# Nanobody substitutions against a HicB-like antitoxin

The target is a HicB-like antitoxin domain-containing protein from Fusobacteriales.

Target sequence: MKDTYIYPAIFHLEEDNSYWVEFPDFPMANTQGENLEDALHMAKDCLAGYISYMEEEGQKIPKATIPYTKKLDENSFVQLIEAYLPPYRDEYYNKMERKNITIPRWLNQIAKEKKINCSALLVSALKKQLGFLK

Starting nanobody sequence: EVQLVESGGGLVQAGGSLRLSCAASGFTFRFSNMGWYRQAPGKQRVVVASILFQGREFYANSVKGRFTISRDNAKNTVYLQMNSLKPEDTAVYYCARWFFAGLRKNYSWGQGTQVTVSS

Modelled complex:
Amino acid sequence: MKDTYIYPAIFHLEEDNSYWVEFPDFPMANTQGENLEDALHMAKDCLAGYISYMEEEGQKIPKATIPYTKKLDENSFVQLIEAYLPPYRDEYYNKMERKNITIPRWLNQIAKEKKINCSALLVSALKKQLGFLK
Amino acid sequence: EVQLVESGGGLVQAGGSLRLSCAASGFTFRFSNMGWYRQAPGKQRVVVASILFQGREFYANSVKGRFTISRDNAKNTVYLQMNSLKPEDTAVYYCARWFFAGLRKNYSWGQGTQVTVSS
């Protein structure tokens, strides 16, 4: 079971500067982003989620079409998308582990008063910082 | 075989509300992009709202703030909540699964459900 997959994605620029993204090797896997940066994030999430689903169903993962050589419209381009699958897989890779941290006393006191779930907040912040949507 | 079955259409007074449902089968709904389209008599079918499999929603300007698309992956169902309905919303509403392949949108369509808004 591989943790990392790389596939070509085709990005199509729309009049409103949004992008549609498709994957030649996964005809049903497509998404959209409101700008280039957003589209890159949506493409990574789309690819990882789709492959994780195929693995869960026991389907063969197709060989990547690299290089992609078919002619494209002038508003389209090919980008290799790297998908990291562990966040999309079962409980083994998502098993909670302890992490020892320190924060300012005043912040910790307020967080305790407001009953903030620091573990959940840290996980969410790390996912965002690392570019994971889920 | 892809099947899309719309329900919830009918006659409603202007300012009223309707909720359309679309039951899907025959494909992997969880990873499919879905949408609602409408066609008034003598006019072309046009997009009303779309929802990506990731949950992101898109709306035609004419319905923003009044209509809400949503999906329930556990029930393989997509919904269209239509509020503040106007006579110009009168049309046959179609559920669709769509995807991009080879620079072209491809669609699977339902049979449609009639929505009529009286003044």

Every verdict on binding comes from a predicted interface, so structures and outcomes alike are computed rather than measured.

## 1. Valine at position 99

Would the nanobody bind better or worse with valine in place of Phe99, in CDR3? Worse, according to the prediction. Phe99 rests against the target's Met28, whereas the mutant has no reliable pose. In this sequence context the larger side chain may supply needed support. The starting design remains the incumbent, the best so far and the basis for the next mutant.

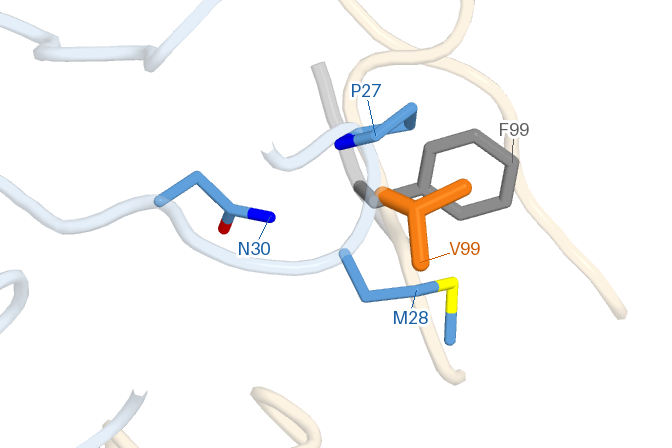
Valine (orange) in place of the binder's Phe99 (gray), with target residues Pro27, Met28 and Asn30 in blue. Only one of the repeated predictions is pictured each time, with dashes for its possible hydrogen bonds; the text follows the consensus of the predictions, so the two can differ.

## 2. Leucine at position 98

Could leucine in place of Trp98, in CDR3, give the binder a tighter hold? No, the predicted hold is looser, and Trp98 stays. It lies against the target's Trp20, and leucine may fit that broad ring less well, although the mutant's placement is too uncertain to tell.

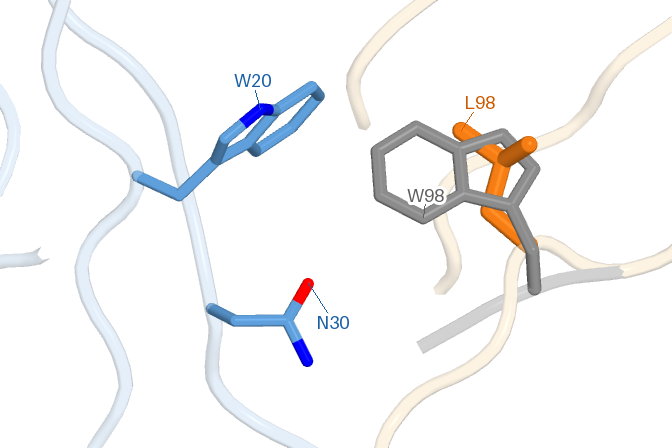
Leucine in place of Trp98, overlaid on the incumbent's pose, with target Trp20 and Asn30.

## 3. Leucine at position 99

Does leucine in place of Phe99 strengthen or weaken the complex? It weakens the modelled complex and is dropped. No dependable pose shows whether leucine inherits the contact with the target's Met28. Hydrophobic character alone seems insufficient to replace the ring in this version of CDR3.

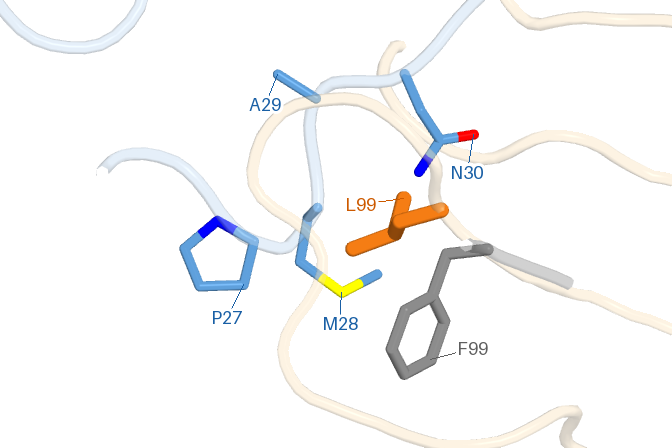
Leucine in place of Phe99, overlaid on the incumbent's pose, with target Pro27 through Asn30.

## 4. Positions 52, 98 and 103

Would binding be better or worse with threonine in place of Leu52 in CDR2, plus isoleucine in place of Trp98 and glycine in place of Leu103 in CDR3? Better, by prediction, and this mutant becomes the incumbent.

Leu52 leaned on the target's Gln32, while the smaller Thr52 only grazes target Thr31, Gln32 and Met42. Ile98 preserves the packing against target Trp20. Gly103 gives up leucine's packing on target His12 and Asp73, and just brushes His12 and Glu22.

Elsewhere, the binder's Asn33, Gln54 and Phe58 gain contact with target Trp20, Cys46 and Gly33, respectively, while its Thr28, Phe31 and Phe99 lose their packing on target Tyr53, Gly49 and Met28. Less bulk may let the loops settle differently, but no single substitution can take the credit.

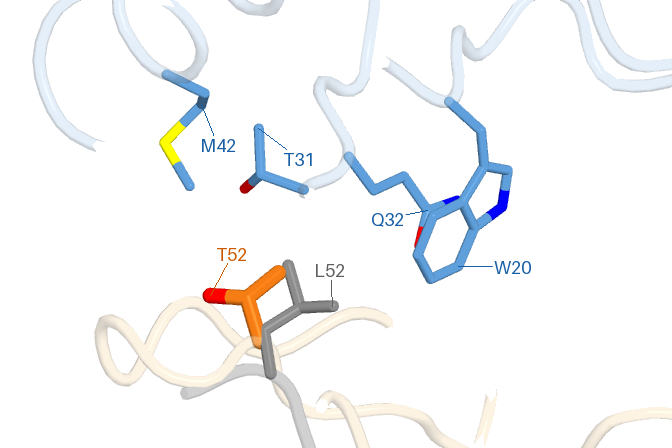
Threonine in place of Leu52, with target Trp20, Thr31, Gln32 and Met42.

## 5. Tyrosine at position 58

Could tyrosine in place of Phe58, in CDR2, tighten the hold? No, it is expected to loosen it, so phenylalanine stays. Phe58 lies across the target's Gln32, Gly33 and Glu34, but the mutant cannot be placed with confidence. Its added hydroxyl may lack room or a hydrogen-bond partner.

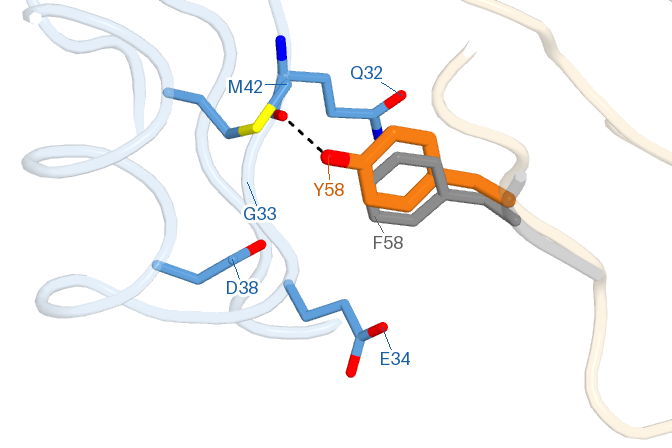
Tyrosine in place of Phe58, with target Gln32, Gly33, Glu34, Asp38 and Met42.

## 6. Positions 31, 50 and 100

Do tyrosines in place of Phe31, Ser50 and Phe100, one in each CDR, strengthen or weaken the complex? They weaken it greatly in the prediction, and none is kept. In the incumbent, Phe31 meets the target's helical Tyr50 and Tyr53, Ser50 skims target Gln32, and Phe100 nestles against target His12, Trp20 and Glu22. The mutant has no trustworthy pose. Crowding or buried hydroxyls could be responsible, but the three effects cannot be separated.

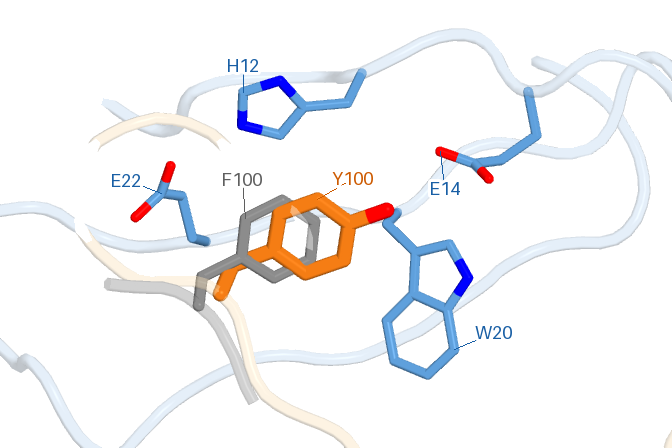
Tyrosine in place of Phe100, overlaid on the incumbent's pose, with target His12, Glu14, Trp20 and Glu22.

## 7. Asparagine at position 105

Would the nanobody bind better or worse with asparagine in place of Lys105, in CDR3? Far worse, the prediction says, and lysine is retained. Lys105 forms a salt bridge with the target's Glu14 and lies along target Trp20. Short, neutral asparagine probably fills neither role, though no reliable pose emerges.

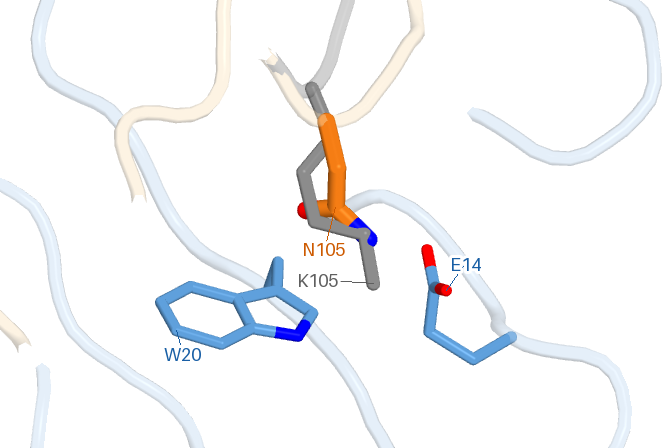
Asparagine in place of Lys105, overlaid on the incumbent's pose, with target Glu14 and Trp20.

## 8. Glutamate at position 105

Could glutamate in place of Lys105 give a tighter hold? No, the computed hold is much looser, and the incumbent stands. The mutant's contacts are uncertain, but reversing the charge would plausibly turn attraction to the target's Glu14 into repulsion. Both replacements point to the value of a positive charge here.

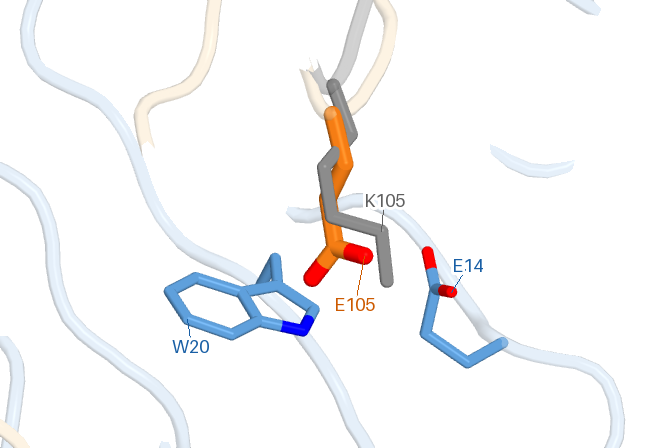
Glutamate in place of Lys105, overlaid on the incumbent's pose, with target Glu14 and Trp20.

## 9. Histidine at position 33

Does histidine in place of Asn33, in CDR1, strengthen or weaken the complex? It is predicted to weaken it, so asparagine stays. Asn33 touches the target's Trp20 and hydrogen-bonds to both the backbone and side chain of target Asn30. Histidine keeps all of this and adds packing against target Asn30 and Thr31, so the contacts do not explain the loss.

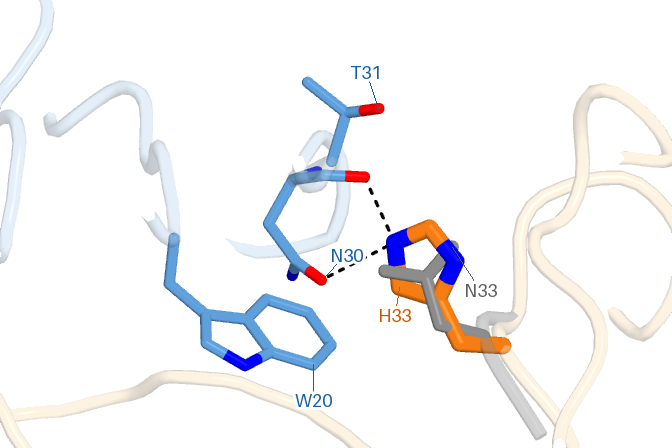
Histidine in place of Asn33, with target Trp20, Asn30 and Thr31.

## 10. Serine at position 30

Would binding be better or worse with serine in place of Arg30, in CDR1? Better, as modelled, and Ser30 joins the incumbent. Arginine only grazes the target's Tyr53, and serine makes no consistent contact with the target. Removing a long, charged side chain from the rim may help indirectly, but the contacts offer no clear reason.

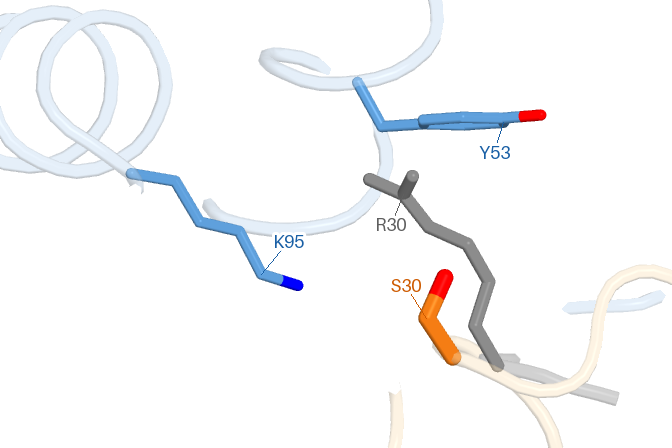
Serine in place of Arg30, with target Tyr53 and Lys95.

## 11. Asparagine at position 54

Could asparagine in place of Gln54, in CDR2, tighten the hold? No, a far looser hold is predicted, and glutamine stays. Gln54 hydrogen-bonds to the target's Thr31, Asp45 and Met42 backbone while pressing against Met42, Asp45 and Cys46. The mutant finds no convincing pose. Asparagine carries the same amide on a chain one carbon shorter, which suggests that reach matters.

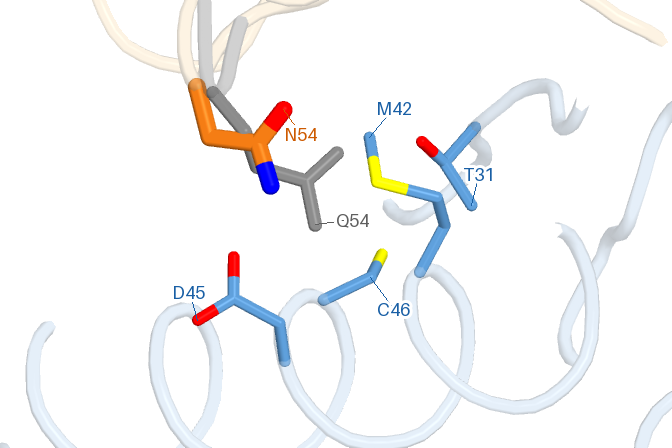
Asparagine in place of Gln54, overlaid on the incumbent's pose, with target Thr31, Met42, Asp45 and Cys46.

## 12. Asparagine at position 100

Does asparagine in place of Phe100, in CDR3, strengthen or weaken the complex? It weakens the computed complex and is set aside. The ring spans the target's His12, Trp20, Glu22 and Asn30, whereas asparagine engages only Glu22, through packing and a hydrogen bond. The binder's Asn33 and Ile98 also lose their packing on target Trp20, as does Thr52 on target Gln32. The ring therefore seems to help seat other interface residues.

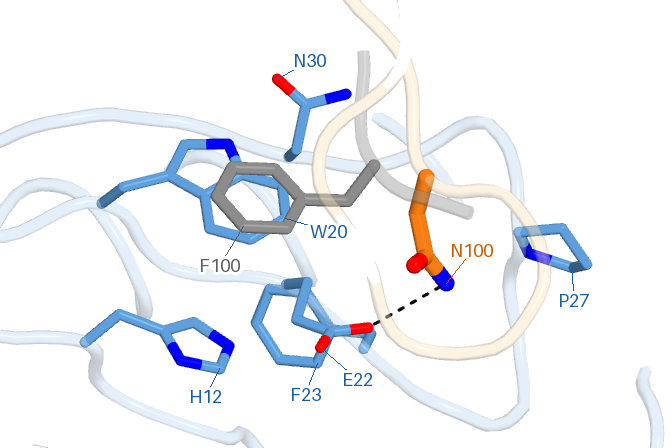
Asparagine in place of Phe100, with target His12, Trp20, Glu22 and Asn30.

## 13. Valine at position 99

Would the present incumbent bind better or worse with valine in place of Phe99? Far better, by prediction, and this mutant takes over. Phe99 now scarcely reaches the target, brushing only its Asn30, while valine settles against target Met28. The CDR3 backbone gains hydrogen bonds from Phe100 to target Asn30 and from Gly102 and Gly103 to target Glu22. These gains apparently outweigh the loss of Ser50's hydrogen bond to target Gln32 and Gln54's packing on target Cys46.

The same substitution hurt the starting design. Positions 30, 52, 98 and 103 have since changed, and the compact valine may suit only the altered loop. A substitution's effect can depend on the sequence around it.

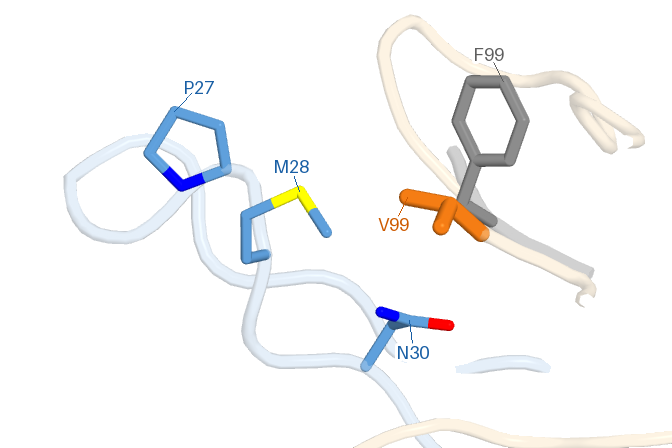
Valine in place of Phe99, with target Pro27, Met28 and Asn30.

## 14. Positions 50, 58 and 101

Could proline in place of Ser50 and glutamine in place of Phe58 in CDR2, with leucine in place of Ala101 in CDR3, give a tighter hold? No, the modelled hold is much looser, and all three are discarded. Proline, like serine, hardly meets the target's Gln32. Gln58 trades packing across target Gln32, Gly33 and Glu34 for a hydrogen bond to Gln32. Leu101 rests on target Pro27, where alanine merely skimmed Pro27 and Glu22. The lost ring or a backbone strained by proline could be the cause, but neither is isolated here.

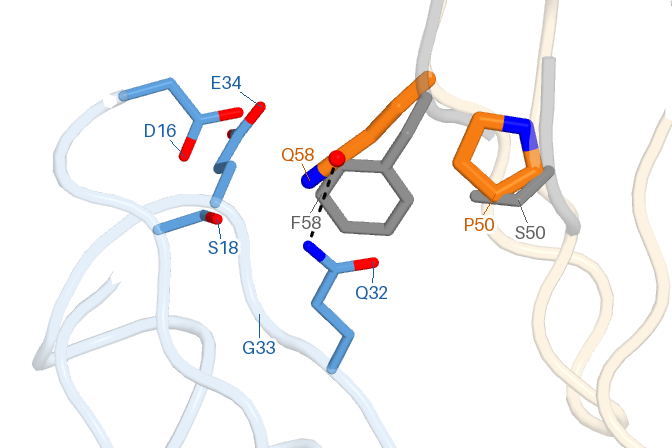
Glutamine in place of Phe58 and proline in place of Ser50, with target Gln32, Gly33 and Glu34.

## 15. Isoleucine at position 28

Does isoleucine in place of Thr28, in CDR1, strengthen or weaken the complex? It does neither appreciably in the prediction, so the incumbent keeps threonine. Isoleucine turns a glancing touch on the target's Tyr53 into real packing, which seems to be worth little at this spot.

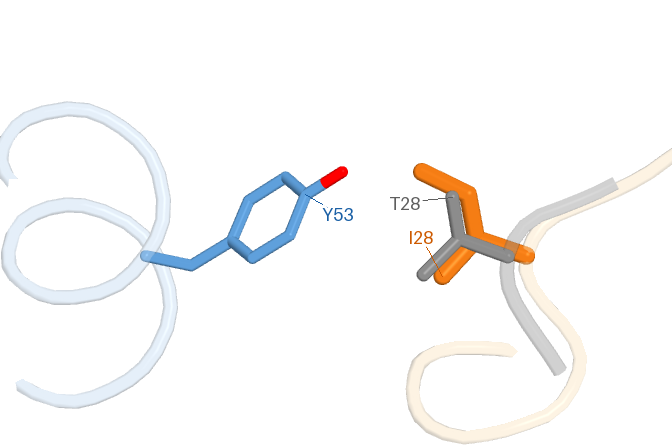
Isoleucine in place of Thr28, with target Tyr53.

## 16. Isoleucine at position 103

Would the nanobody bind better or worse with isoleucine in place of Gly103, in CDR3? Much worse, as computed, and glycine stays. Its backbone hydrogen bond to the target's Glu22 gives way to a faint contact, and Phe100 loses its backbone bond to target Asn30. Glycine probably permits a loop shape that a bulky side chain resists.

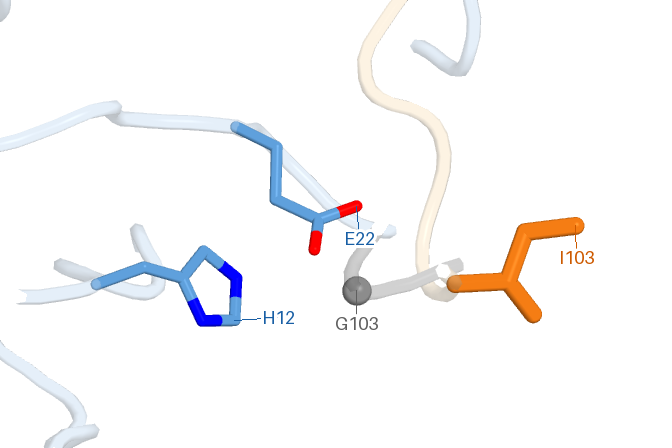
Isoleucine in place of Gly103, with target His12 and Glu22.

## 17. Aspartate at position 54

Could aspartate in place of Gln54 tighten the hold? No, it is expected to loosen it greatly, and the incumbent is unchanged. Glutamine bonds to the target's Thr31, Asp45 and Met42 backbone, while the mutant's pose is unresolved. Aspartate is short, like asparagine, and may also be repelled by target Asp45.

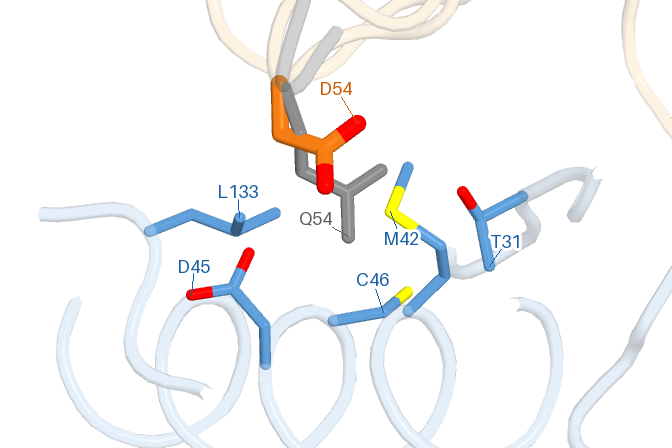
Aspartate in place of Gln54, overlaid on the incumbent's pose, with target Thr31, Met42, Asp45 and Cys46.

## 18. Threonine at position 58

Does threonine in place of Phe58 strengthen or weaken the complex? It sharply weakens the predicted complex and is not kept. Broad packing over the target's Gln32, Gly33 and Glu34 shrinks to a slight touch on Gln32, and the binder's Thr52 comes away from target Met42. Threonine appears too small to cover this surface.

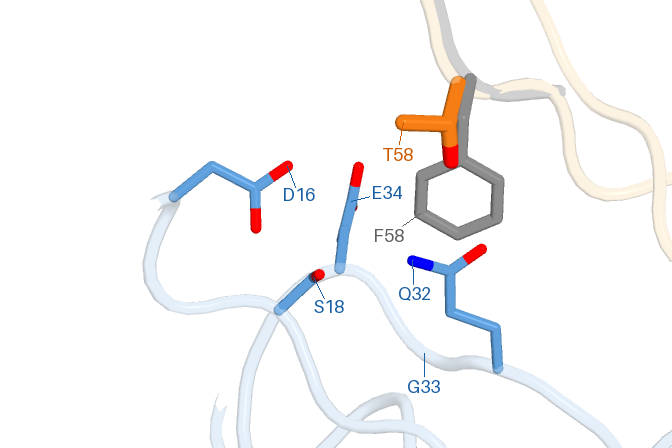
Threonine in place of Phe58, with target Gln32, Gly33 and Glu34.

## What the predictions favor

The best design overall is mutant 13, predicted to bind far better than the start. It has serine in place of Arg30, threonine in place of Leu52, isoleucine in place of Trp98, valine in place of Phe99 and glycine in place of Leu103, and its interface is modelled with confidence.

Final sequence: EVQLVESGGGLVQAGGSLRLSCAASGFTFSFSNMGWYRQAPGKQRVVVASITFQGREFYANSVKGRFTISRDNAKNTVYLQMNSLKPEDTAVYYCARIVFAGGRKNYSWGQGTQVTVSS

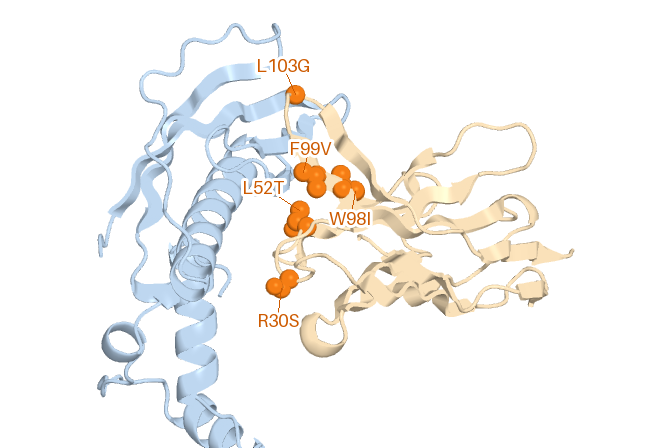
The whole final complex, with the target pale blue, the binder pale orange and side chains that differ from the start as orange spheres.

In CDR3, the predictions favor phenylalanine at 100 against the target's His12 and Trp20, and a long, positive side chain at 105 beside target Glu14. Alongside Ile98, they favor compact valine at 99 against target Met28 and glycine at 103, a combination that seems to let the loop backbone bond to target Glu22 and Asn30.

In CDR2, they favor glutamine at 54, reaching the target's Thr31 and Asp45, and phenylalanine at 58, covering target Gln32 through Glu34. In CDR1, they prefer asparagine to histidine at 33 and serine to arginine at 30. The binder's Phe31 on target Tyr50 and Tyr53, Phe53 on target Cys46, Thr52 on target Gln32 and Met42, and Arg56 paired with target Asp38 complete the modelled interface, though none is varied alone.

The predictions argue against shortening binder residue 54, removing or reversing the charge at 105, adding bulk at 103, and exchanging the phenylalanines at 58 and 100 for more polar side chains, even ones that offer a new hydrogen bond.